Student: The target is a GrpB family protein from Saccharophagus degradans: MYLYPYNPLWKDYFALEEALLRQHISCDIEIFHVGSTAVDGLVAKNCIDILGVVQSISEFDMHAGPLPAVGYTNRGEYGIKGRRYFVGERIEPSYKIHLHVFEKGHAQIQRHRNFVALMRADPKRVQALNNFKRLLSEQFPHNKGAYQQAKAPFYTQLLG

The starting binder is a nanobody: QVQLQESGGGLVQPGGSLRLSCAASGRTLSDYPMSWFRQAPGKEREFVAVAGFRIGRIFYADSVQGRFTVSRDDAKNTVYLQMNSLKPEDTAVYYCAINPYQEDGSVRRYWGQGTQVTVSA

The two are predicted to dock like this:
């Protein structure tokens, strides 16, 4: 099973990672908890999505060198122009980390933030998405890729 | 509001030990990730450790790994930094901070006032 019931420790995981990131990135950066683990009561994969917003992506590149030493593997843009994408994994306790860094003004910033805001604003949306995810996970119990593709229309309709 | 007060600093010889304390009013310290930092004269504030007590995970800077240990006493609402095998380069003002999660998904940091540690022969 790749989906977990909401875990209140997900906020603690984020806050620990934020503190670690803050100390290893020496340029100005805003850091936000995003994705499903940022939404109380929402079923999610055990993966902490982190949004970083910088004034200059080229300046960020000059200051991001310490990140691999604290477990953040640089993946470059990884399919999204203007993104710096990092992945990490912790073992005890176990969780994954996806860091998305964008320059201020990038369209993906609002997409990430709007998802969380819309879900936090309405508990009925959380219930609806939880029900949908459970149905899809039963249909695709061993295929995360098929699950991810099948849920995409919900996010498109939610975010408009 | 939270107010953080470090204590336990002082003068110690190389190879010695000190235990720093970070105490708070207004919030339970161990409910938040908390950090230790240090700042030597004329240098930028340097990471020492960050602890997520509720999840049981602590990160240390390489320069202190194996010599420094973070712990807590919930009854006293106090977090400790045990510093062993002290070296002259550990001389600094030591600060604690807590890192509370905010409703907008960010973290707000609260800093203590600092305590001086001096390691000299």
């Amino acid at each position: 099973m790749y989906l977990y019931p909401y875990n209140p420790l997900w906020k603690d995981y984020f806050a620990l990672e934020e503190a670690l990131l803050r100390q290893h990135i020496s340029c100005d950066i805003e850091i936000f908890h995003v994705g499903s683990t940022a939404v109380d009561g929402l079923v999610a994969k055990n993966c902490i999505d982190i949004l970083g917003v910088v004034q200059s992506i080229s300046e960020f590149d000059m200051h991001a060198g310490p990140l691999p030493a604290v477990g953040y593997t640089n993946r470059g843009e990884y399919g999204i122009k203007g993104r710096r994408y990092f992945v990490g994994e912790r073992i005890e306790p176990s969780y994954k980390i996806h860091l998305h860094v964008f320059e201020k003004g990038h369209a993906q910033i609002q997409r990430h933030r709007n998802f969380v805001a819309l879900m936090r604003a309405d508990p009925k949306r959380v219930q609806a998405l939880n029900n949908f995810k459970r149905l899809l996970s039963e249909q695709f119990p061993h295929n995360k890729g098929a699950y991810q593709q099948a849920k995409a229309p919900f996010y498109t309709q939610l975010l408009g | 509001q939270v107010q953080l007060q470090e204590s336990g600093g002082g003068l110690v010889q190389p190879g010695g030990s000190l235990r720093l304390s970070c105490a708070a009013s207004g919030r339970t310290l161990s409910d938040y990730p908390m950090s230790w930092f240090r700042q030597a004269p004329g240098k930028e504030r340097e990471f020492v450790a960050v602890a997520g007590f509720r999840i049981g995970r602590i990160f240390y800077a390489d320069s202190v790994q194996g010599r420094f240990t973070v712990s807590r006493d919930d009854a006293k609402n106090t977090v400790y930094l045990q510093m062993n095998s002290l070296k002259p380069e550990d001389t600094a003002v030591y600060y604690c901070a807590i890192n509370p999660y905010q409703e907008d998904g960010s973290v707000r940091r609260y800093w203590g006032q600092g305590t001086q540690v001096t390691v000299s022969a």

Where do they meet?

Tutor: Numbering each chain sequentially, the binder's CDR2 covers target Leu9, Asp12, Leu16 and Leu20 on a helix, plus Pro93 in a loop. CDR3 reaches target Phe14, Glu18, Arg120 and the strand bearing Phe32 and His33. All structures, and all verdicts on binding, are computed rather than measured.

Student: Is the interaction likely to be reinforced by R54K+N99F?

Tutor: No, likely badly undermined, with no reliable pose. Binder Arg54 originally lies against target Leu9 and forms a salt bridge with Asp12, while Asn99 only grazes target Ala15. Lysine may bridge less well, or phenylalanine may crowd the helix.

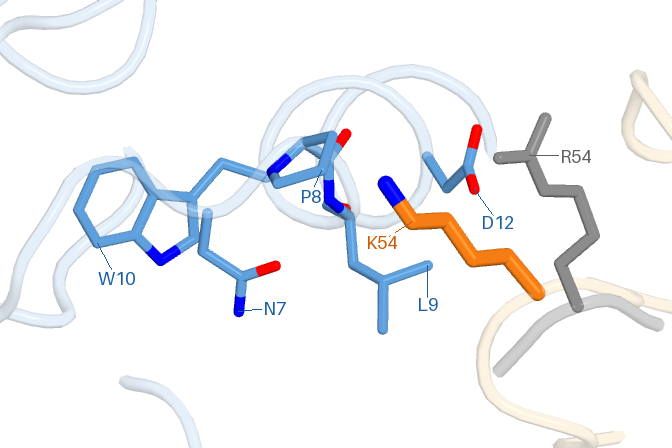
R54K overlaid on the earlier pose near target Leu9 and Asp12, with the old side chain gray, the new orange and the target blue. These views use one predicted model apiece and draw its polar contacts as dashes; a bond that most other predictions lack is treated as absent in the text.

Student: Is the binder improved by I55T+F59M+R109F?

Tutor: It appears not; predicted binding worsens sharply and the placement becomes uncertain. The swaps disturb Ile55's packing on target Leu9 and Tyr13, Phe59's cover over target Leu16 and Leu20, and Arg109's salt bridge to target Glu18. Any could be responsible.

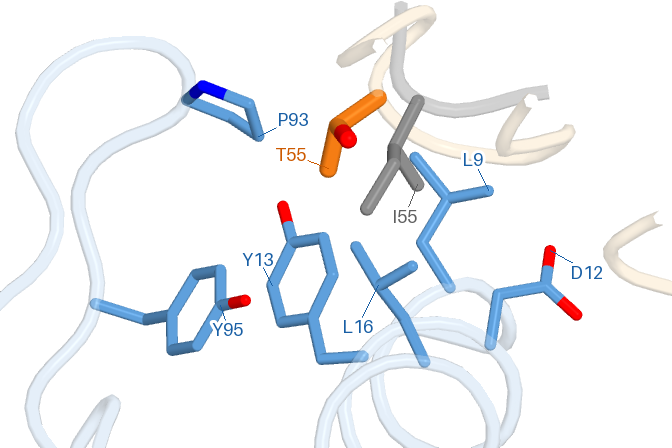
I55T overlaid on the earlier pose near target Leu9, Tyr13 and Pro93.

Student: Is P33V+Q102R a favourable change?

Tutor: Yes, predicted favourable, making this the best design so far. Binder Pro33 touches only target Ala15, whereas branched Val33 also reaches Asp12 and Leu16. That fuller fit may explain the gain, though Arg102, which makes no lasting contact, could help indirectly.

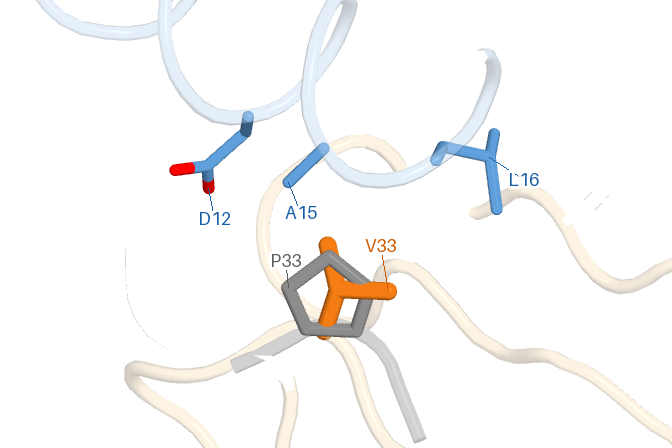
P33V beside target Asp12, Ala15 and Leu16.

Student: Does the R54W+N99V mutant hold on more tightly?

Tutor: Seemingly not; its predicted grip loosens greatly, leaving no dependable pose. Tryptophan cannot replace Arg54's salt bridge to target Asp12. However, both mutants that replace Arg54 also change Asn99, so the blame stays unassigned.

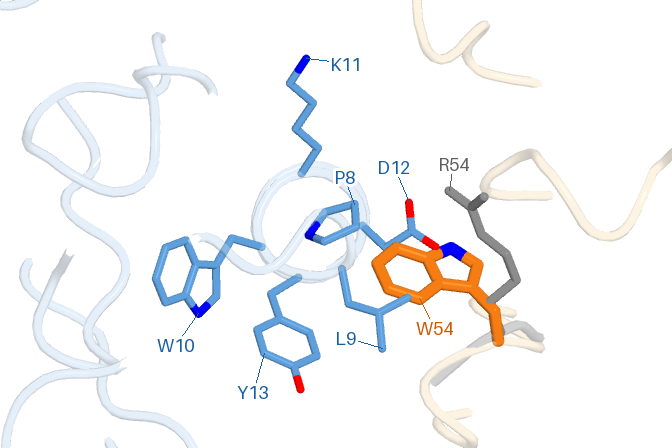
R54W overlaid on the earlier pose near target Leu9 and Asp12.

Student: Would V33P+R57K+V107I outcompete the best design so far?

Tutor: No, it would plausibly lose heavily, and the model cannot place it reliably. It gives up Val33 and alters both Arg57, which hydrogen-bonds to the backbone of target Glu92, and Val107, which rests on target Phe14, Ala15 and Glu18. Their effects cannot be separated.

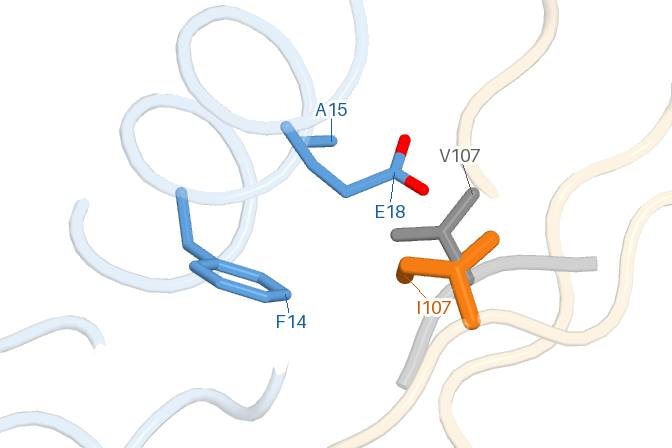
V107I beside target Phe14, Ala15 and Glu18.

Student: What's the likely effect of R57G+V107T?

Tutor: Likely no real change. Gly57 loses arginine's hydrogen bond and most of its packing, but also removes a positive charge near target Arg90. Binder Thr107 and Asn99 now hydrogen-bond to target Glu18, while Arg109's salt bridge disappears. Gains and losses may cancel.

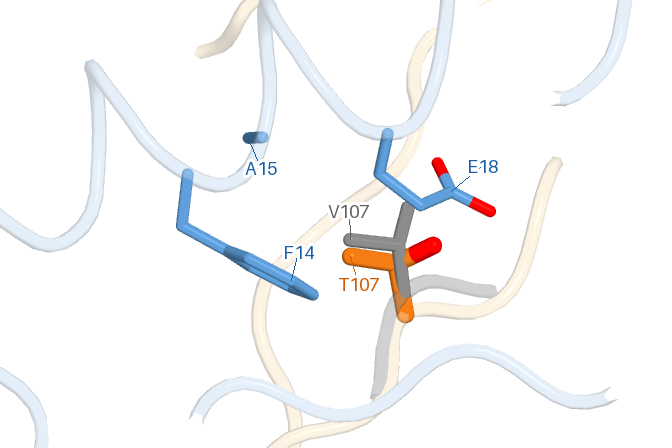
V107T beside target Phe14, Ala15 and Glu18.

Student: Is the interaction likely to be reinforced by G52L+Y101T+G105K?

Tutor: No, likely severely undermined. Leu52 adds packing on target Asp12 and Leu16, but Thr101 trades tyrosine's contacts with target Lys11, Phe14 and His33 for a hydrogen bond to Asp12. Lys105 loses glycine's backbone bond to target His33. CDR3 seems to lose its anchorage.

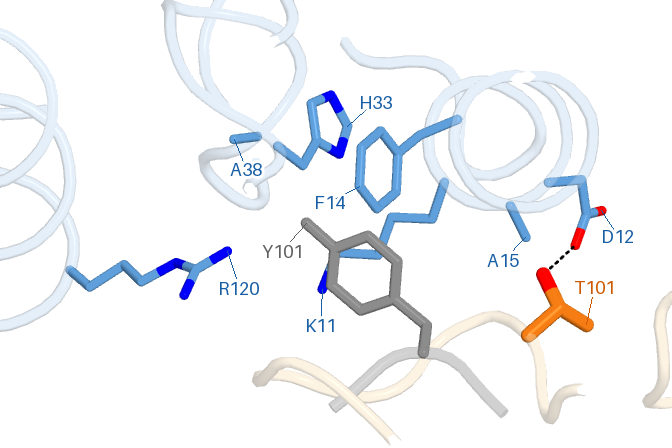
Y101T near target Lys11, Asp12, Phe14 and His33.

Student: Is the binder improved by G52L+S106I?

Tutor: It appears not; predicted binding falls steeply, with no trustworthy pose. Binder Gly52 sits just off target Leu16, and Ser106 lies on target Phe32. Both mutants containing Leu52 fare badly, suggesting too little room, though neither isolates it.

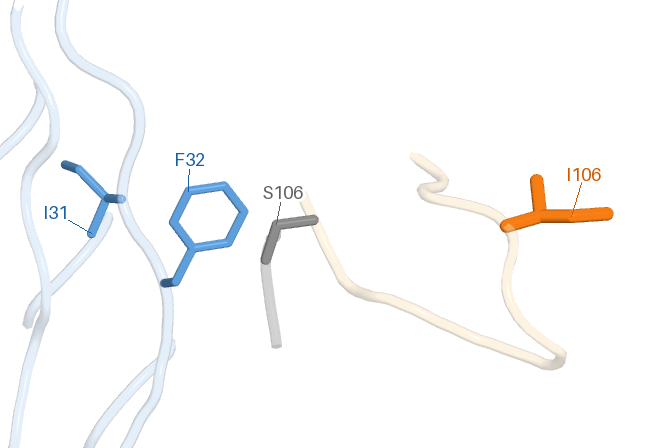
S106I overlaid on the earlier pose near target Ile31 and Phe32.

Student: Is G52A+S106T+V107I a favourable change?

Tutor: Yes, predicted favourable, and it becomes the best design so far. Each swap adds just one carbon. Ala52 now packs against target Leu16, although Val33 loses that contact. Thr106 stays on target Phe32, and Ile107 on Phe14, Ala15 and Glu18. Together they may fill small gaps without crowding.

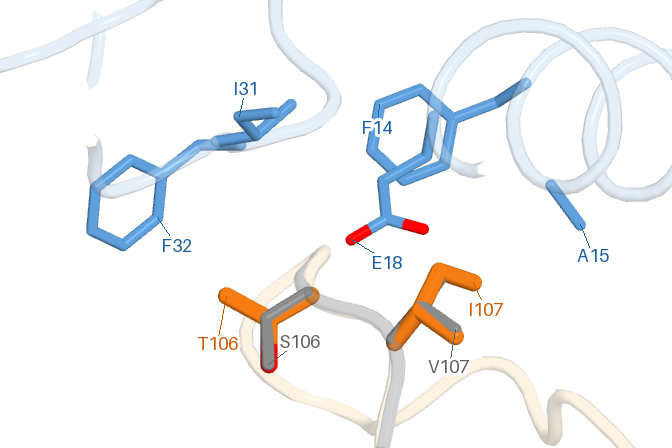
V107I and S106T beside target Phe14, Ala15, Glu18 and Phe32.

Student: Does the P100E+G105N mutant hold on more tightly?

Tutor: Seemingly yes, by prediction, so both swaps carry forward. Asn105 keeps the backbone bond to target His33, packs against that residue, and hydrogen-bonds to target Arg120, which binder Tyr101 releases. Glu100 has no persistent contact, but might affect the loop's shape.

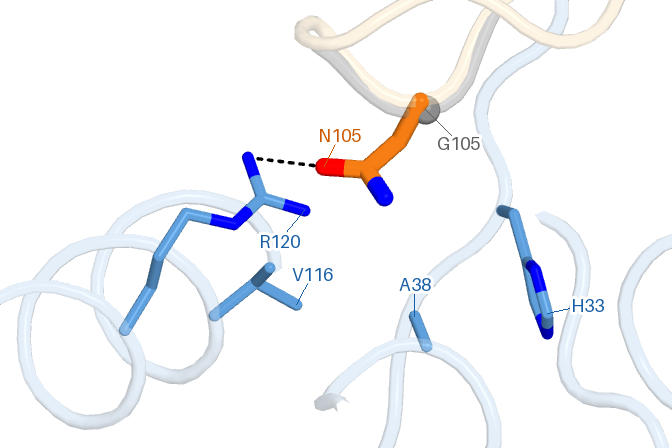
G105N beside target His33 and Arg120.

Student: Would I55L+T106Y outcompete the best design so far?

Tutor: No, it would plausibly lose. Leu55 keeps target Leu9, Tyr13 and Pro93 and adds Asp12, while Tyr106 stays on target Phe32. Binder Arg57 stops packing on target Arg90, but the contacts do little to explain the decline.

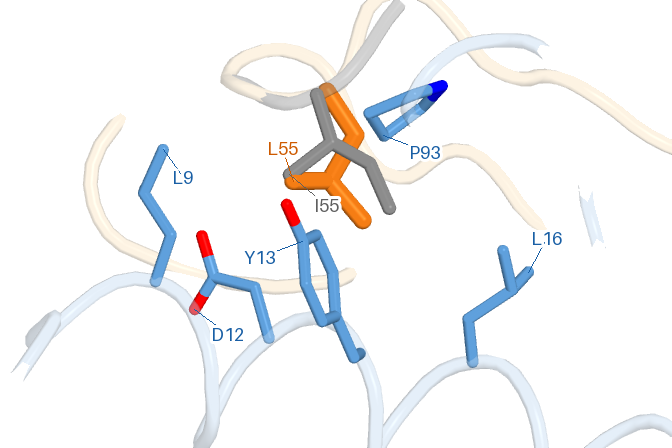
I55L beside target Leu9, Asp12, Tyr13 and Pro93.

Student: What's the likely effect of D31Y+R57Q?

Tutor: Likely no real change. Binder residue 31 hardly reaches target Asp12 either way. Gln57 retains packing on target Leu16 and Pro93 and the bond to Glu92's backbone, but loses contact with Arg90 and Ile91. A positive charge here seems dispensable.

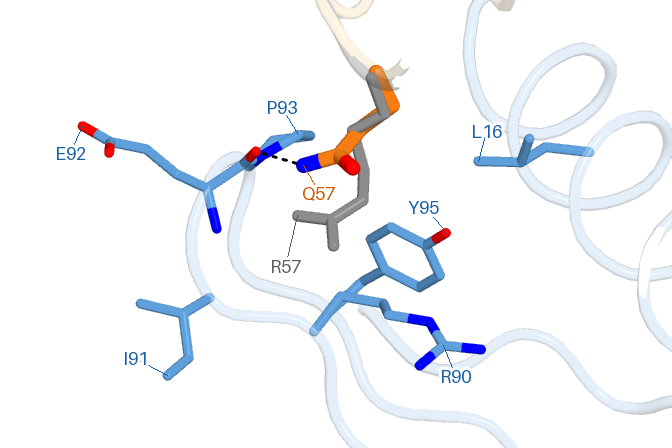
R57Q near target Leu16, Arg90, Glu92 and Pro93.

Student: Is the interaction likely to be reinforced by D31H+F59L?

Tutor: No, likely left as is. His31 makes no sustained contact. Leu59 loses phenylalanine's reach to target Arg90 but still covers Leu16 and Leu20, suggesting that this greasy pair matters more than having a ring.

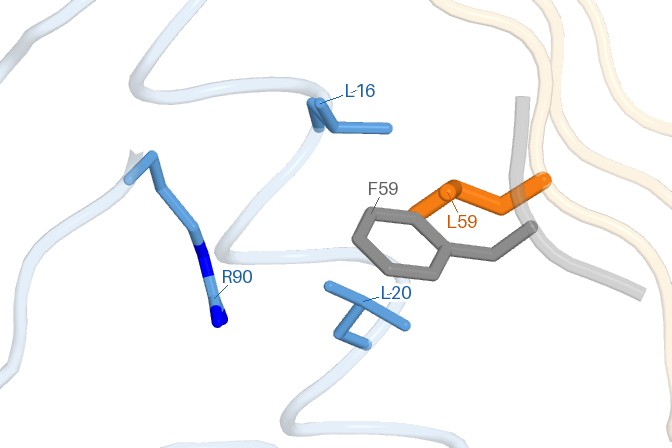
F59L near target Leu16, Leu20 and Arg90.

Student: Is the binder improved by R57L+N105G?

Tutor: It appears not; predicted binding is about the same. Leu57 gives up hydrogen bonds but packs on target Leu16, Pro93 and now Tyr95. Gly105 keeps only the backbone bond to target His33. Either Asn105's extra contacts matter little, or Leu57 compensates.

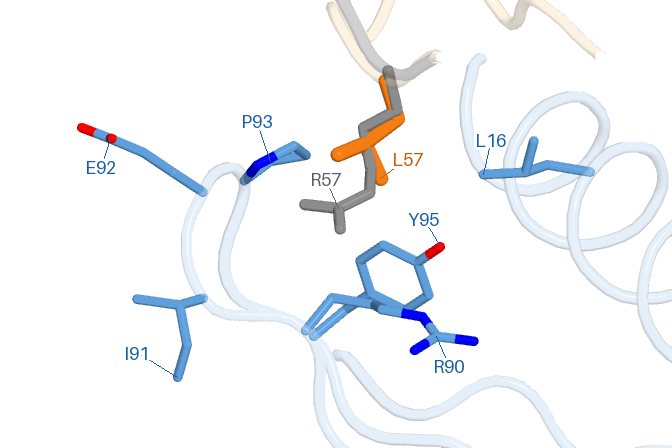
R57L beside target Leu16, Pro93 and Tyr95.

Student: Is F59M+I107L a favourable change?

Tutor: No, predicted unfavourable. Met59 keeps target Leu20 but loses Leu16 and Arg90, and binder Ala52 also slips off Leu16. Leu107 keeps isoleucine's partners. Uncovering target Leu16 is a plausible cause, though the altered branching at 107 may contribute.

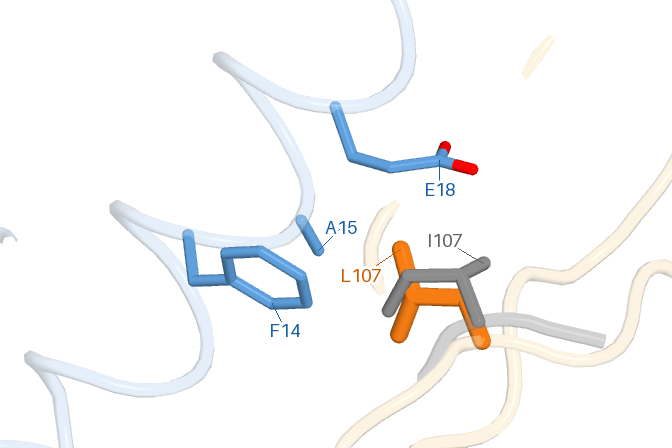
I107L beside target Phe14, Ala15 and Glu18.

Student: Which design is best overall?

Tutor: The one carrying P33V+G52A+P100E+Q102R+G105N+S106T+V107I, predicted to bind far better than the start, with a confidently modelled interface: QVQLQESGGGLVQPGGSLRLSCAASGRTLSDYVMSWFRQAPGKEREFVAVAAFRIGRIFYADSVQGRFTVSRDDAKNTVYLQMNSLKPEDTAVYYCAINEYREDNTIRRYWGQGTQVTVSA

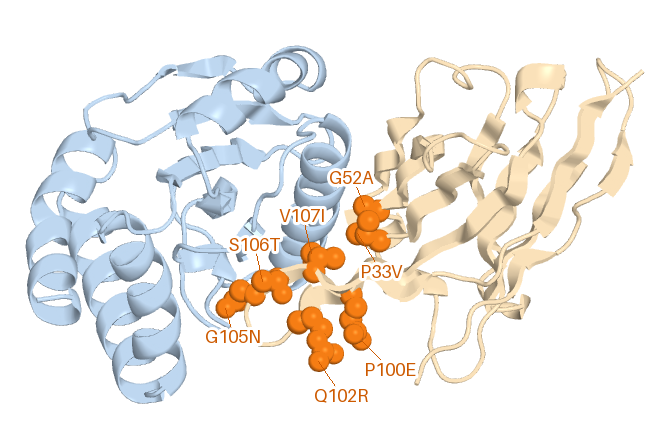
The final complex, target pale blue and binder pale orange, with side chains that differ from the start as orange spheres.

Student: What does this target want from a binder?

Tutor: The predictions favour close hydrophobic cover of its helix: binder Val33 on target Ala15, small Ala52 on Leu16, Ile55 on Leu9 and Tyr13, phenylalanine or leucine at 59 across Leu16 and Leu20, and Ile107 on Phe14.

Around that, they favour keeping binder Arg54 paired with target Asp12 and Tyr101 against target Phe14 and His33. Position 105 suits asparagine or glycine, preserving the backbone bond to target His33, and 106 suits serine or threonine against target Phe32. Binder positions 31 and 57 look tolerant.

They discourage bulk at 52 or 106, methionine at 59, hydrophobic replacements for Asn99, and replacing Arg54, Ile55 or Tyr101. Each preference is an inference, since every mutant combines several swaps.